Client: My target is the YcfA-like protein from Marine Group I, and my binder is an antibody Fv.

Target: MKIKDYPELSWKQIQQVLENKGYVEIQMNEKCYIHLQKDKKNVRIIKVEKVPRLFLQHIINETRIPIEAFVNAK

Starting design: VH: EVQLQQSGAELVRPGALVKLSCKASGFTVSEFNMHWVKQRPEQGLELIGWIFLRFDIIIYDPKFQDKASITADTSSNTAYLQLSSLTSEDTAVYYCARMDGFYIKYWGQGTTLTVSS VL: DIKMTQSPSSMSASLGESVTITCKASRDIYNVLSWYQQKPWKSPKTLIYYTDKLADGVPSRFSGSGSGQDYSLTISSLESDDTATYYCLQTLSSLPTFGSGTKLELK

This is the structural model for those sequences.
């Protein structure tokens, strides 16, 4: 799958997909990032309404969550 | 291939202003967190701050808030570090670096700044 | 600010020995820690990221471990080329912080 096939999601949509898969937000009191963890896997999401596809690709590679979960997000 | 090419050594007087550059090749500078790191002679590494130009995010270590100004220019694909009101404490090697996710993956070669009366 | 306390500040060891360098964070950093090697007059080189993952081209005699606040870099079977200063870096927060460094010299 090419990078252009990745959806453009908001940070909140990505957060919801991760939380549905058991990730838990780590409270960092930071303006630019939100942090989530499950077991020893860390995800950092930049707080923007259109998260760059390369960031989503990195998240998919780290979490191994199927891209379909992200495509189906609103 | 990814490369970070920094500007040449600088010898400047106290009180002056200097602008150091870090030209990126192999990637677009606005799409990554570009970091600046200071190392005084025989001292450790200190983060100055970083820029994510695409989203206009600039973060400074408080120690450098009134000393440093970080910018980047997409048309020249270059990140910049401006240092003002120079003193002998600013004599150091300055590195630019690209952060990939949670670690620095690429380092520039460093620029030596000497502040001398 | 997340403070990184690195120890020892310097050490000497013999070829073939194993050495361990430690970093302690002022809070849990959830394994978001990397290690860098710097030789005199050269840029730092990335050794390890995410606590225990080797960067490309790094020999397997380098290893990392840790969790919570406590992290270690171990170099087994020391070689003369390992003479350098080593730094940890936490990047959990938006303001990354380095450890103070450990200068390793071979006897």
């Amino acid at each position: 799958m090419k990078i252009k096939d990745y959806p453009e999601l908001s940070w909140k949509q990505i957060q919801q997909v991760l939380e549905n898969k058991g990730y838990v937000e780590i409270q960092m009191n930071e303006k630019c990032y939100i942090h989530l963890q499950k077991d020893k896997k860390n995800v950092r999401i930049i707080k923007v309404e259109k998260v760059p596809r390369l960031f989503l690709q990195h998240i998919i590679n780290e979490t191994r969550i199927p891209i379909e979960a992200f495509v189906n997000a609103k | 291939e990814v490369q970070l090419q920094q500007s040449g050594a600088e010898l400047v007087r106290p009180g002056a202003l200097v602008k150091l550059s870090c030209k990126a090749s192999g990637f677009t500078v606005s799409e990554f967190n570009m970091h600046w790191v200071k190392q005084r002679p025989e001292q450790g590494l200190e983060l100055i701050g970083w820029i994510f130009l695409r989203f206009d995010i600039i973060i400074y270590d408080p120690k450098f808030q009134d000393k440093a100004s970080i910018t980047a220019d997409t048309s020249s694909n270059t990140a910049y570090l401006q240092l003002s009101s120079l003193t002998s404490e600013d004599t150091a090697v300055y590195y630019c670096a690209r952060m990939d996710g949670f670690y620095i993956k690429y380092w520039g070669q460093g620029t030596t700044l000497t502040v001398s009366s | 600010d997340i403070k990184m306390t690195q120890s020892p500040s310097s050490m000497s060891a013999s070829l073939g020995e194993s050495v361990t360098i430690t970093c302690k964070a002022s809070r849990d950093i959830y394994n978001v820690l990397s290690w860098y090697q710097q030789k005199p007059w050269k840029s730092p080189k990335t050794l390890i990221y995410y606590t225990d993952k080797l960067a490309d081209g790094v020999p397997s005699r380098f290893s990392g471990s840790g969790s919570g606040q406590d992290y270690s870099l171990t170099i087994s079977s020391l070689e003369s080329d390992d003479t350098a200063t080593y730094y940890c870096l936490q990047t959990l927060s938006s303001l990354p912080t380095f450890g103070s460094g450990t200068k390793l010299e071979l006897k």

How does it sit?

Consultant: Every structure and outcome here is a prediction, and none is a measurement. Numbering is sequential along each chain. Binder residues carry HC or LC, for heavy or light chain; unprefixed residues are the target's.

In CDR-H2, HC W50, HC F52, HC F55 and HC I57 cover a largely nonpolar surface made of C32, Y33, I46, V48, P52 and F55. HC R54 rests on P52, and HC N33 hydrogen-bonds to Y33. The backbones of HC G101, LC T91 and LC L92 bond to R44, on a strand. LC Y30 and LC V32 meet N42, while LC S94 bonds to loop residue E30.

Client: What happens with HC F102→P in CDR-H3 and LC S94→N in CDR-L3?

Consultant: The calculation disfavors the pair. The phenylalanine lies against N42 and R44, and the serine against E30 and Y33. Proline removes an aromatic ring and constrains the backbone, which may matter, but the variant cannot be placed reliably and neither swap is isolated.

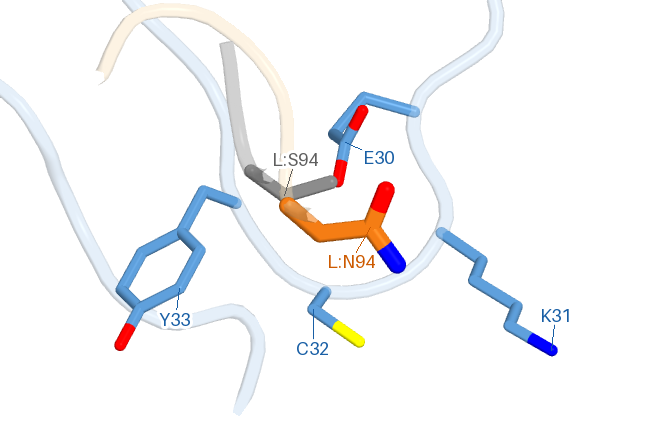
LC S94→N near E30 and Y33, with the old side chain gray, the new one orange and target residues blue. These views use one predicted model apiece and draw its polar contacts as dashes; the text counts only contacts that most of the models share.

Client: And HC F55→E, in CDR-H2?

Consultant: That is expected to be a much weaker binder. The original ring covers I46, V48 and P52. Glutamate's position is uncertain, but a charge probably suits that nonpolar patch poorly.

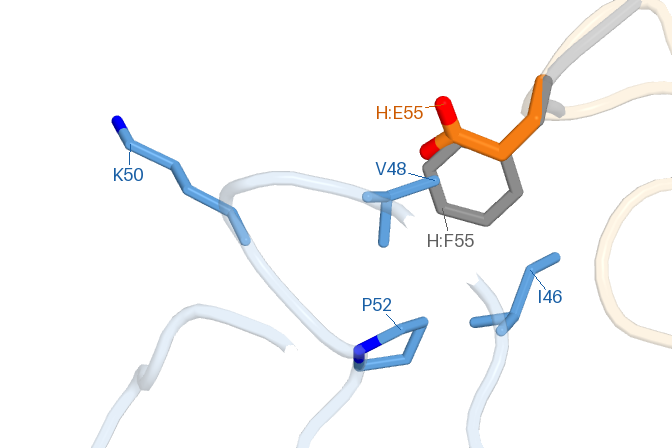
HC F55→E, overlaid on the earlier pose, near I46, V48 and P52.

Client: How about HC F55→D with LC S94→K?

Consultant: This step is strongly disfavored. Lysine might seem a natural partner for E30, which the serine bonds to, but there is no dependable pose to show a pairing. Aspartate again replaces the ring over I46, V48 and P52 with an acid, a plausible cause.

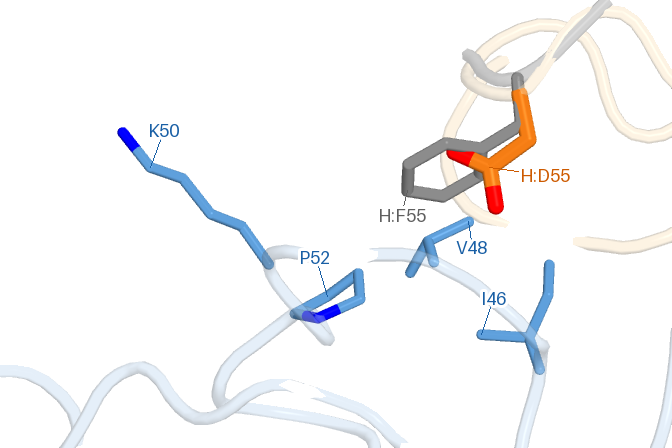
HC F55→D, overlaid on the earlier pose, beside I46, V48 and P52.

Client: What about LC R27→Y in CDR-L1 with LC L92→A in CDR-L3?

Consultant: A weaker binder is expected. The arginine only grazes I26, Q27 and M28, whereas the leucine rests against M28. Alanine may be too short to do so, though the new contacts are unresolved and either swap could contribute.

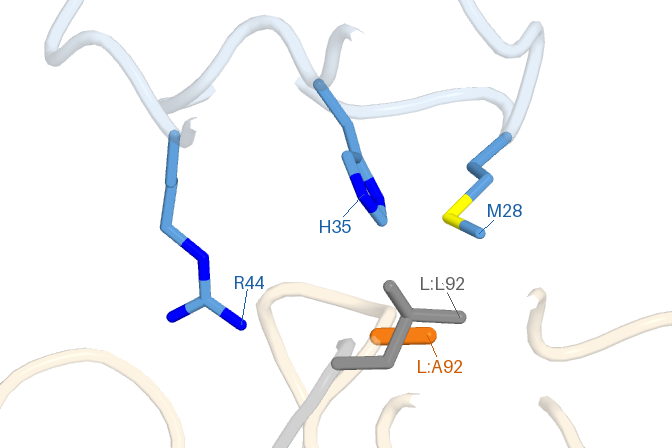
LC L92→A near M28, H35 and R44.

Client: And LC R27→V alone?

Consultant: It is disfavored. Valine has no lasting contact where arginine brushes the target. Elsewhere, LC D52 gains a salt bridge to K40, but HC G101 loses its bond to R44, so the cost may be indirect.

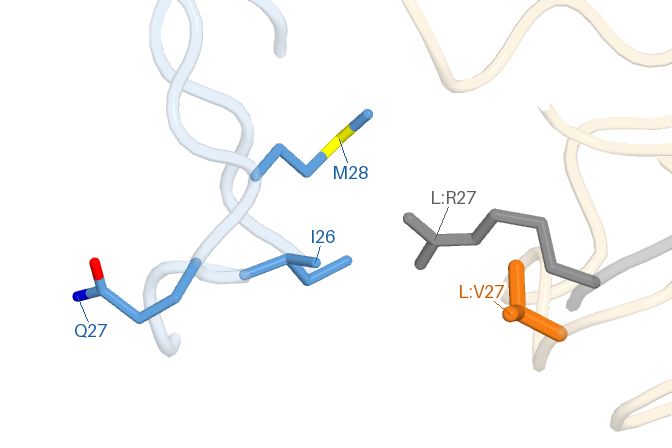
LC R27→V near I26, Q27 and M28.

Client: What do HC G101→F in CDR-H3 and LC S94→D do?

Consultant: Together they are favored, and both pass into the parent, the best design so far. HC F101 keeps the backbone bond to R44 and lays its ring against the target's helical F55 and H58. LC D94 retains a backbone bond to E30 and hydrogen-bonds to the backbone of K31, C32 and Y33. Carboxylates suit backbone amides, which may offset the like charge of nearby E30.

HC F32 also reaches L54 and LC Y50 engages N42, although some contacts go, including LC T91's bond to R44. Neither swap can take sole credit.

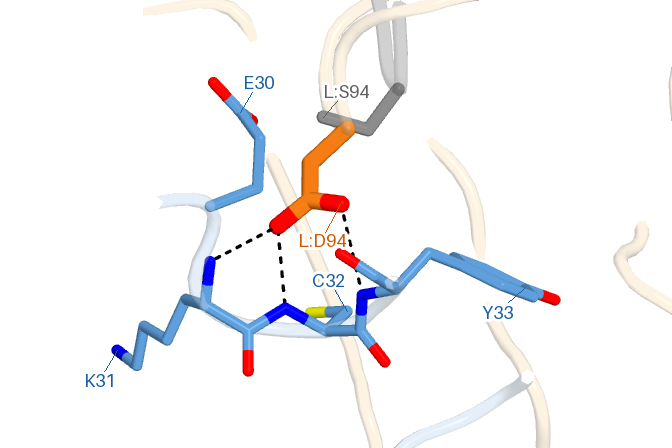
LC S94→D beside E30, K31, C32 and Y33.

Client: What about LC V32→Y, in CDR-L1?

Consultant: It is expected to be a stronger binder and becomes the parent. Valine touches only N42. Tyrosine keeps that contact, lies along R44 and hydrogen-bonds to its backbone, so reach and a hydroxyl probably both help. LC T91 regains its R44 bond, and LC Y30 trades Q37 for M28.

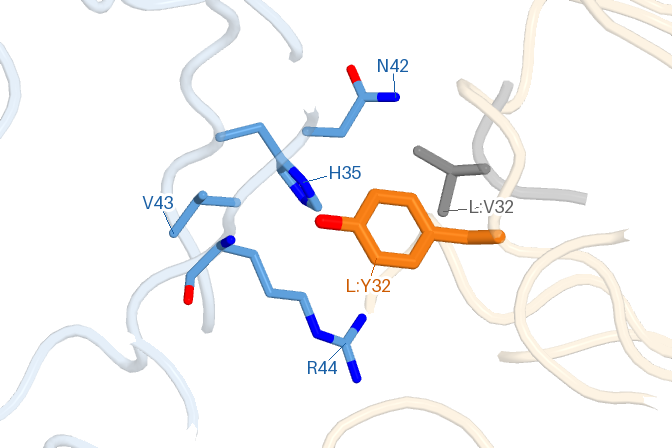
LC V32→Y beside N42, V43 and R44.

Client: And HC F52→W with HC I59→R, both in CDR-H2?

Consultant: The calculation disfavors them. Tryptophan still meets I46 and F55, and arginine meets C32 as isoleucine does, so the larger side chains find no new partners. LC L92 gains a backbone bond to R44, but HC N33 loses Y33 and HC R54 leaves P52, perhaps because the bulk disturbs the fit.

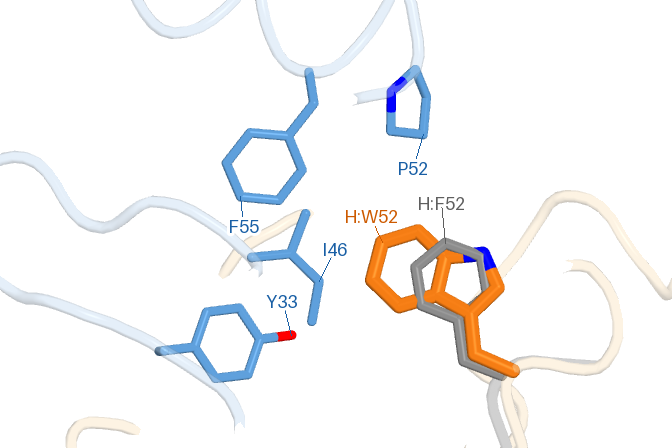
HC F52→W among Y33, I46, P52 and F55.

Client: How do HC W50→K in CDR-H2 and LC Y30→H in CDR-L1 fare?

Consultant: A far weaker binder is expected. Lysine hardly reaches C32, which tryptophan covers. Histidine bonds to N42 but gives up tyrosine's contact with I26 and M28. Heavy-chain contacts with Y33, F55 and P52 also drop away. Lost nonpolar coverage is a likely reason, though each swap's share is unknown.

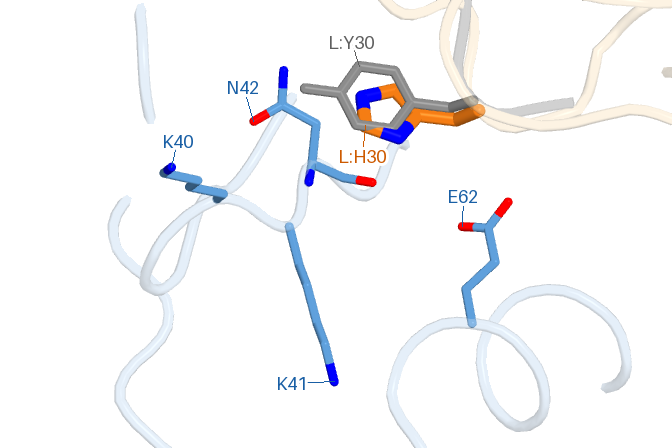
LC Y30→H near K40, K41, N42 and E62, with the old binder overlaid on the new pose.

Client: What about LC Y50→L in CDR-L2 with LC L92→Y?

Consultant: That combination is disfavored. LC L50 lacks the hydroxyl for hydrogen bonding to N42 and makes no consistent contact. LC Y92 keeps M28 and H35 and adds bonds to N42 and R44, while LC Y30 loses M28 and its N42 bond. The additions apparently fail to cover the losses.

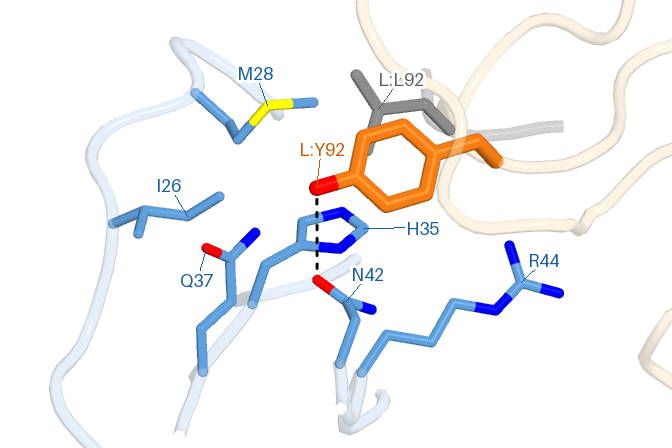
LC L92→Y among M28, H35, N42 and R44.

Client: And LC S93→Y with LC D94→Y, in CDR-L3?

Consultant: This is expected to be a weaker binder than the parent. LC Y93 leans on E30, which serine only skims, and LC Y94 lies along E30 through Y33. However, aspartate's bonds to the K31 and C32 backbone disappear, suggesting that this loop rewards hydrogen bonding over bulk.

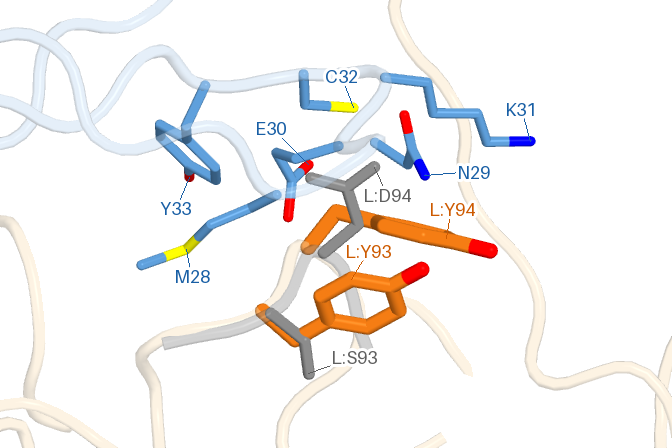
LC S93→Y and LC D94→Y beside the stretch from M28 to Y33.

Client: What does LC T91→L do in that same CDR?

Consultant: The calculation disfavors it. Its backbone bond to R44 survives, but LC Y32 loses its own bond to that residue. The larger leucine may unsettle the tyrosine.

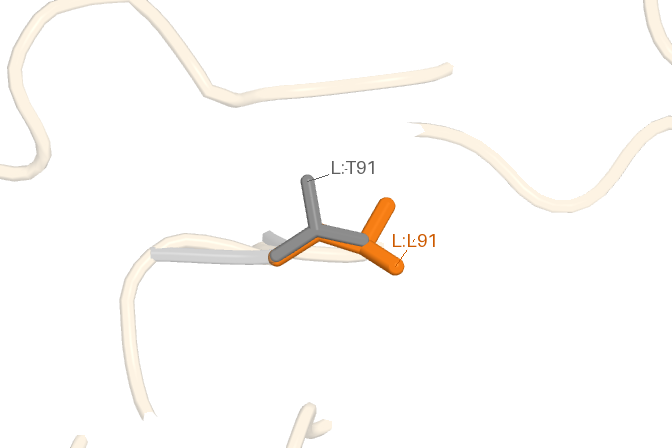
LC T91→L, with no target residue near enough to draw.

Client: And LC Y32→I?

Consultant: The expectation is a weaker binder. Like the original valine, isoleucine touches N42 but neither covers R44 nor bonds to it. HC F102 moves from H58 to V43 and R44, evidently without compensating. Both aliphatic residues thus point to the value of tyrosine's ring and hydroxyl.

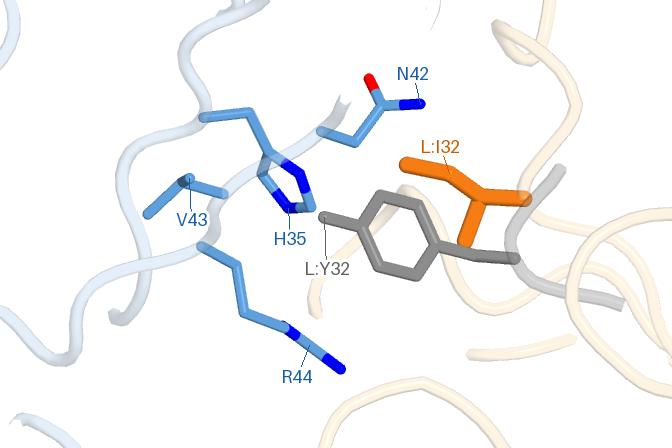
LC Y32→I near N42, V43 and R44.

Client: How about LC L92→D?

Consultant: It is heavily disfavored. Aspartate forms a salt bridge and a backbone bond with R44, but abandons leucine's contacts with M28 and H35. HC N33, HC F52 and HC R54 also lose contacts, though HC F102 gains some. A charge pair seems a poor replacement for nonpolar packing here.

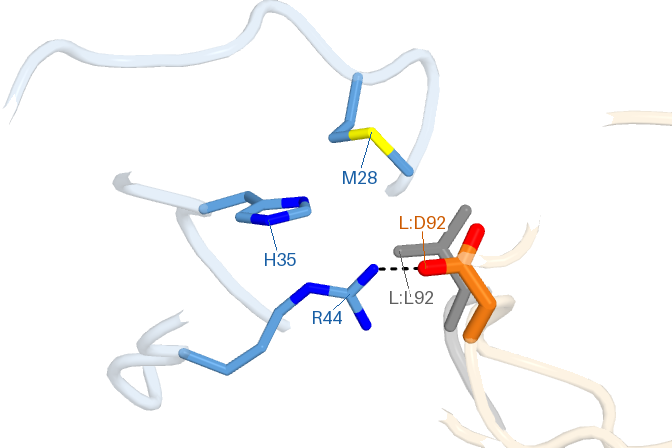
LC L92→D beside M28, H35 and R44.

Client: And HC F52→D with HC I57→Y, in CDR-H2?

Consultant: These are disfavored by the calculation. Aspartate loses the ring's hold on I46 and F55 and merely brushes C32. Tyrosine settles against K31 and C32, where isoleucine makes little contact. The pose shifts, breaking the HC N33 bond to Y33 and the HC R54 salt bridge to E8. Either swap might drive that movement.

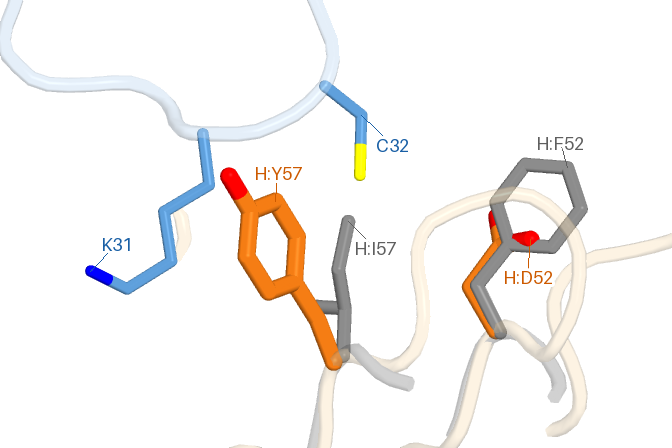
HC F52→D and HC I57→Y near K31 and C32, with the old binder overlaid on the new pose.

Client: Which design comes out best?

Consultant: The one carrying HC G101→F, LC S94→D and LC V32→Y. It is expected to be a much stronger binder than the start, and its interface is modelled with confidence.

Final design: VH: EVQLQQSGAELVRPGALVKLSCKASGFTVSEFNMHWVKQRPEQGLELIGWIFLRFDIIIYDPKFQDKASITADTSSNTAYLQLSSLTSEDTAVYYCARMDFFYIKYWGQGTTLTVSS VL: DIKMTQSPSSMSASLGESVTITCKASRDIYNYLSWYQQKPWKSPKTLIYYTDKLADGVPSRFSGSGSGQDYSLTISSLESDDTATYYCLQTLSDLPTFGSGTKLELK

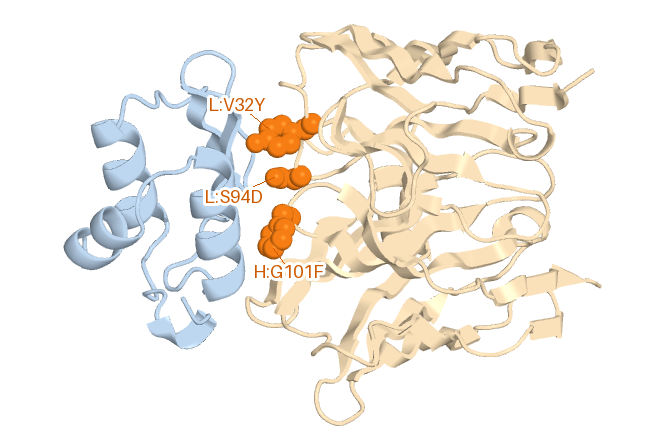
The final complex, with the target pale blue, the binder pale orange and the changed side chains as orange spheres.

Client: So what does this target want?

Consultant: The predictions favor aromatic cover of its nonpolar surfaces: HC W50 on C32, HC F52 on I46 and F55, HC F55 on V48 and P52, HC F101 on the helix, and LC Y30 on I26 and M28. They also favor hydrogen bonds to its backbone, from LC Y32 to R44, LC Y50 to N42, and LC D94 to K31 and C32. Single swaps give the clearest support for the ring of HC F55, the tyrosine of LC Y32 and the nonpolar side chain of LC L92; the other assignments rest on paired swaps.

They argue against acids in place of HC F55 or LC L92, even when a salt bridge forms, and against extra bulk that finds no new partner. LC T91 and LC R27 are best kept too, since even side chains with little direct contact may support hydrogen bonds elsewhere in the interface.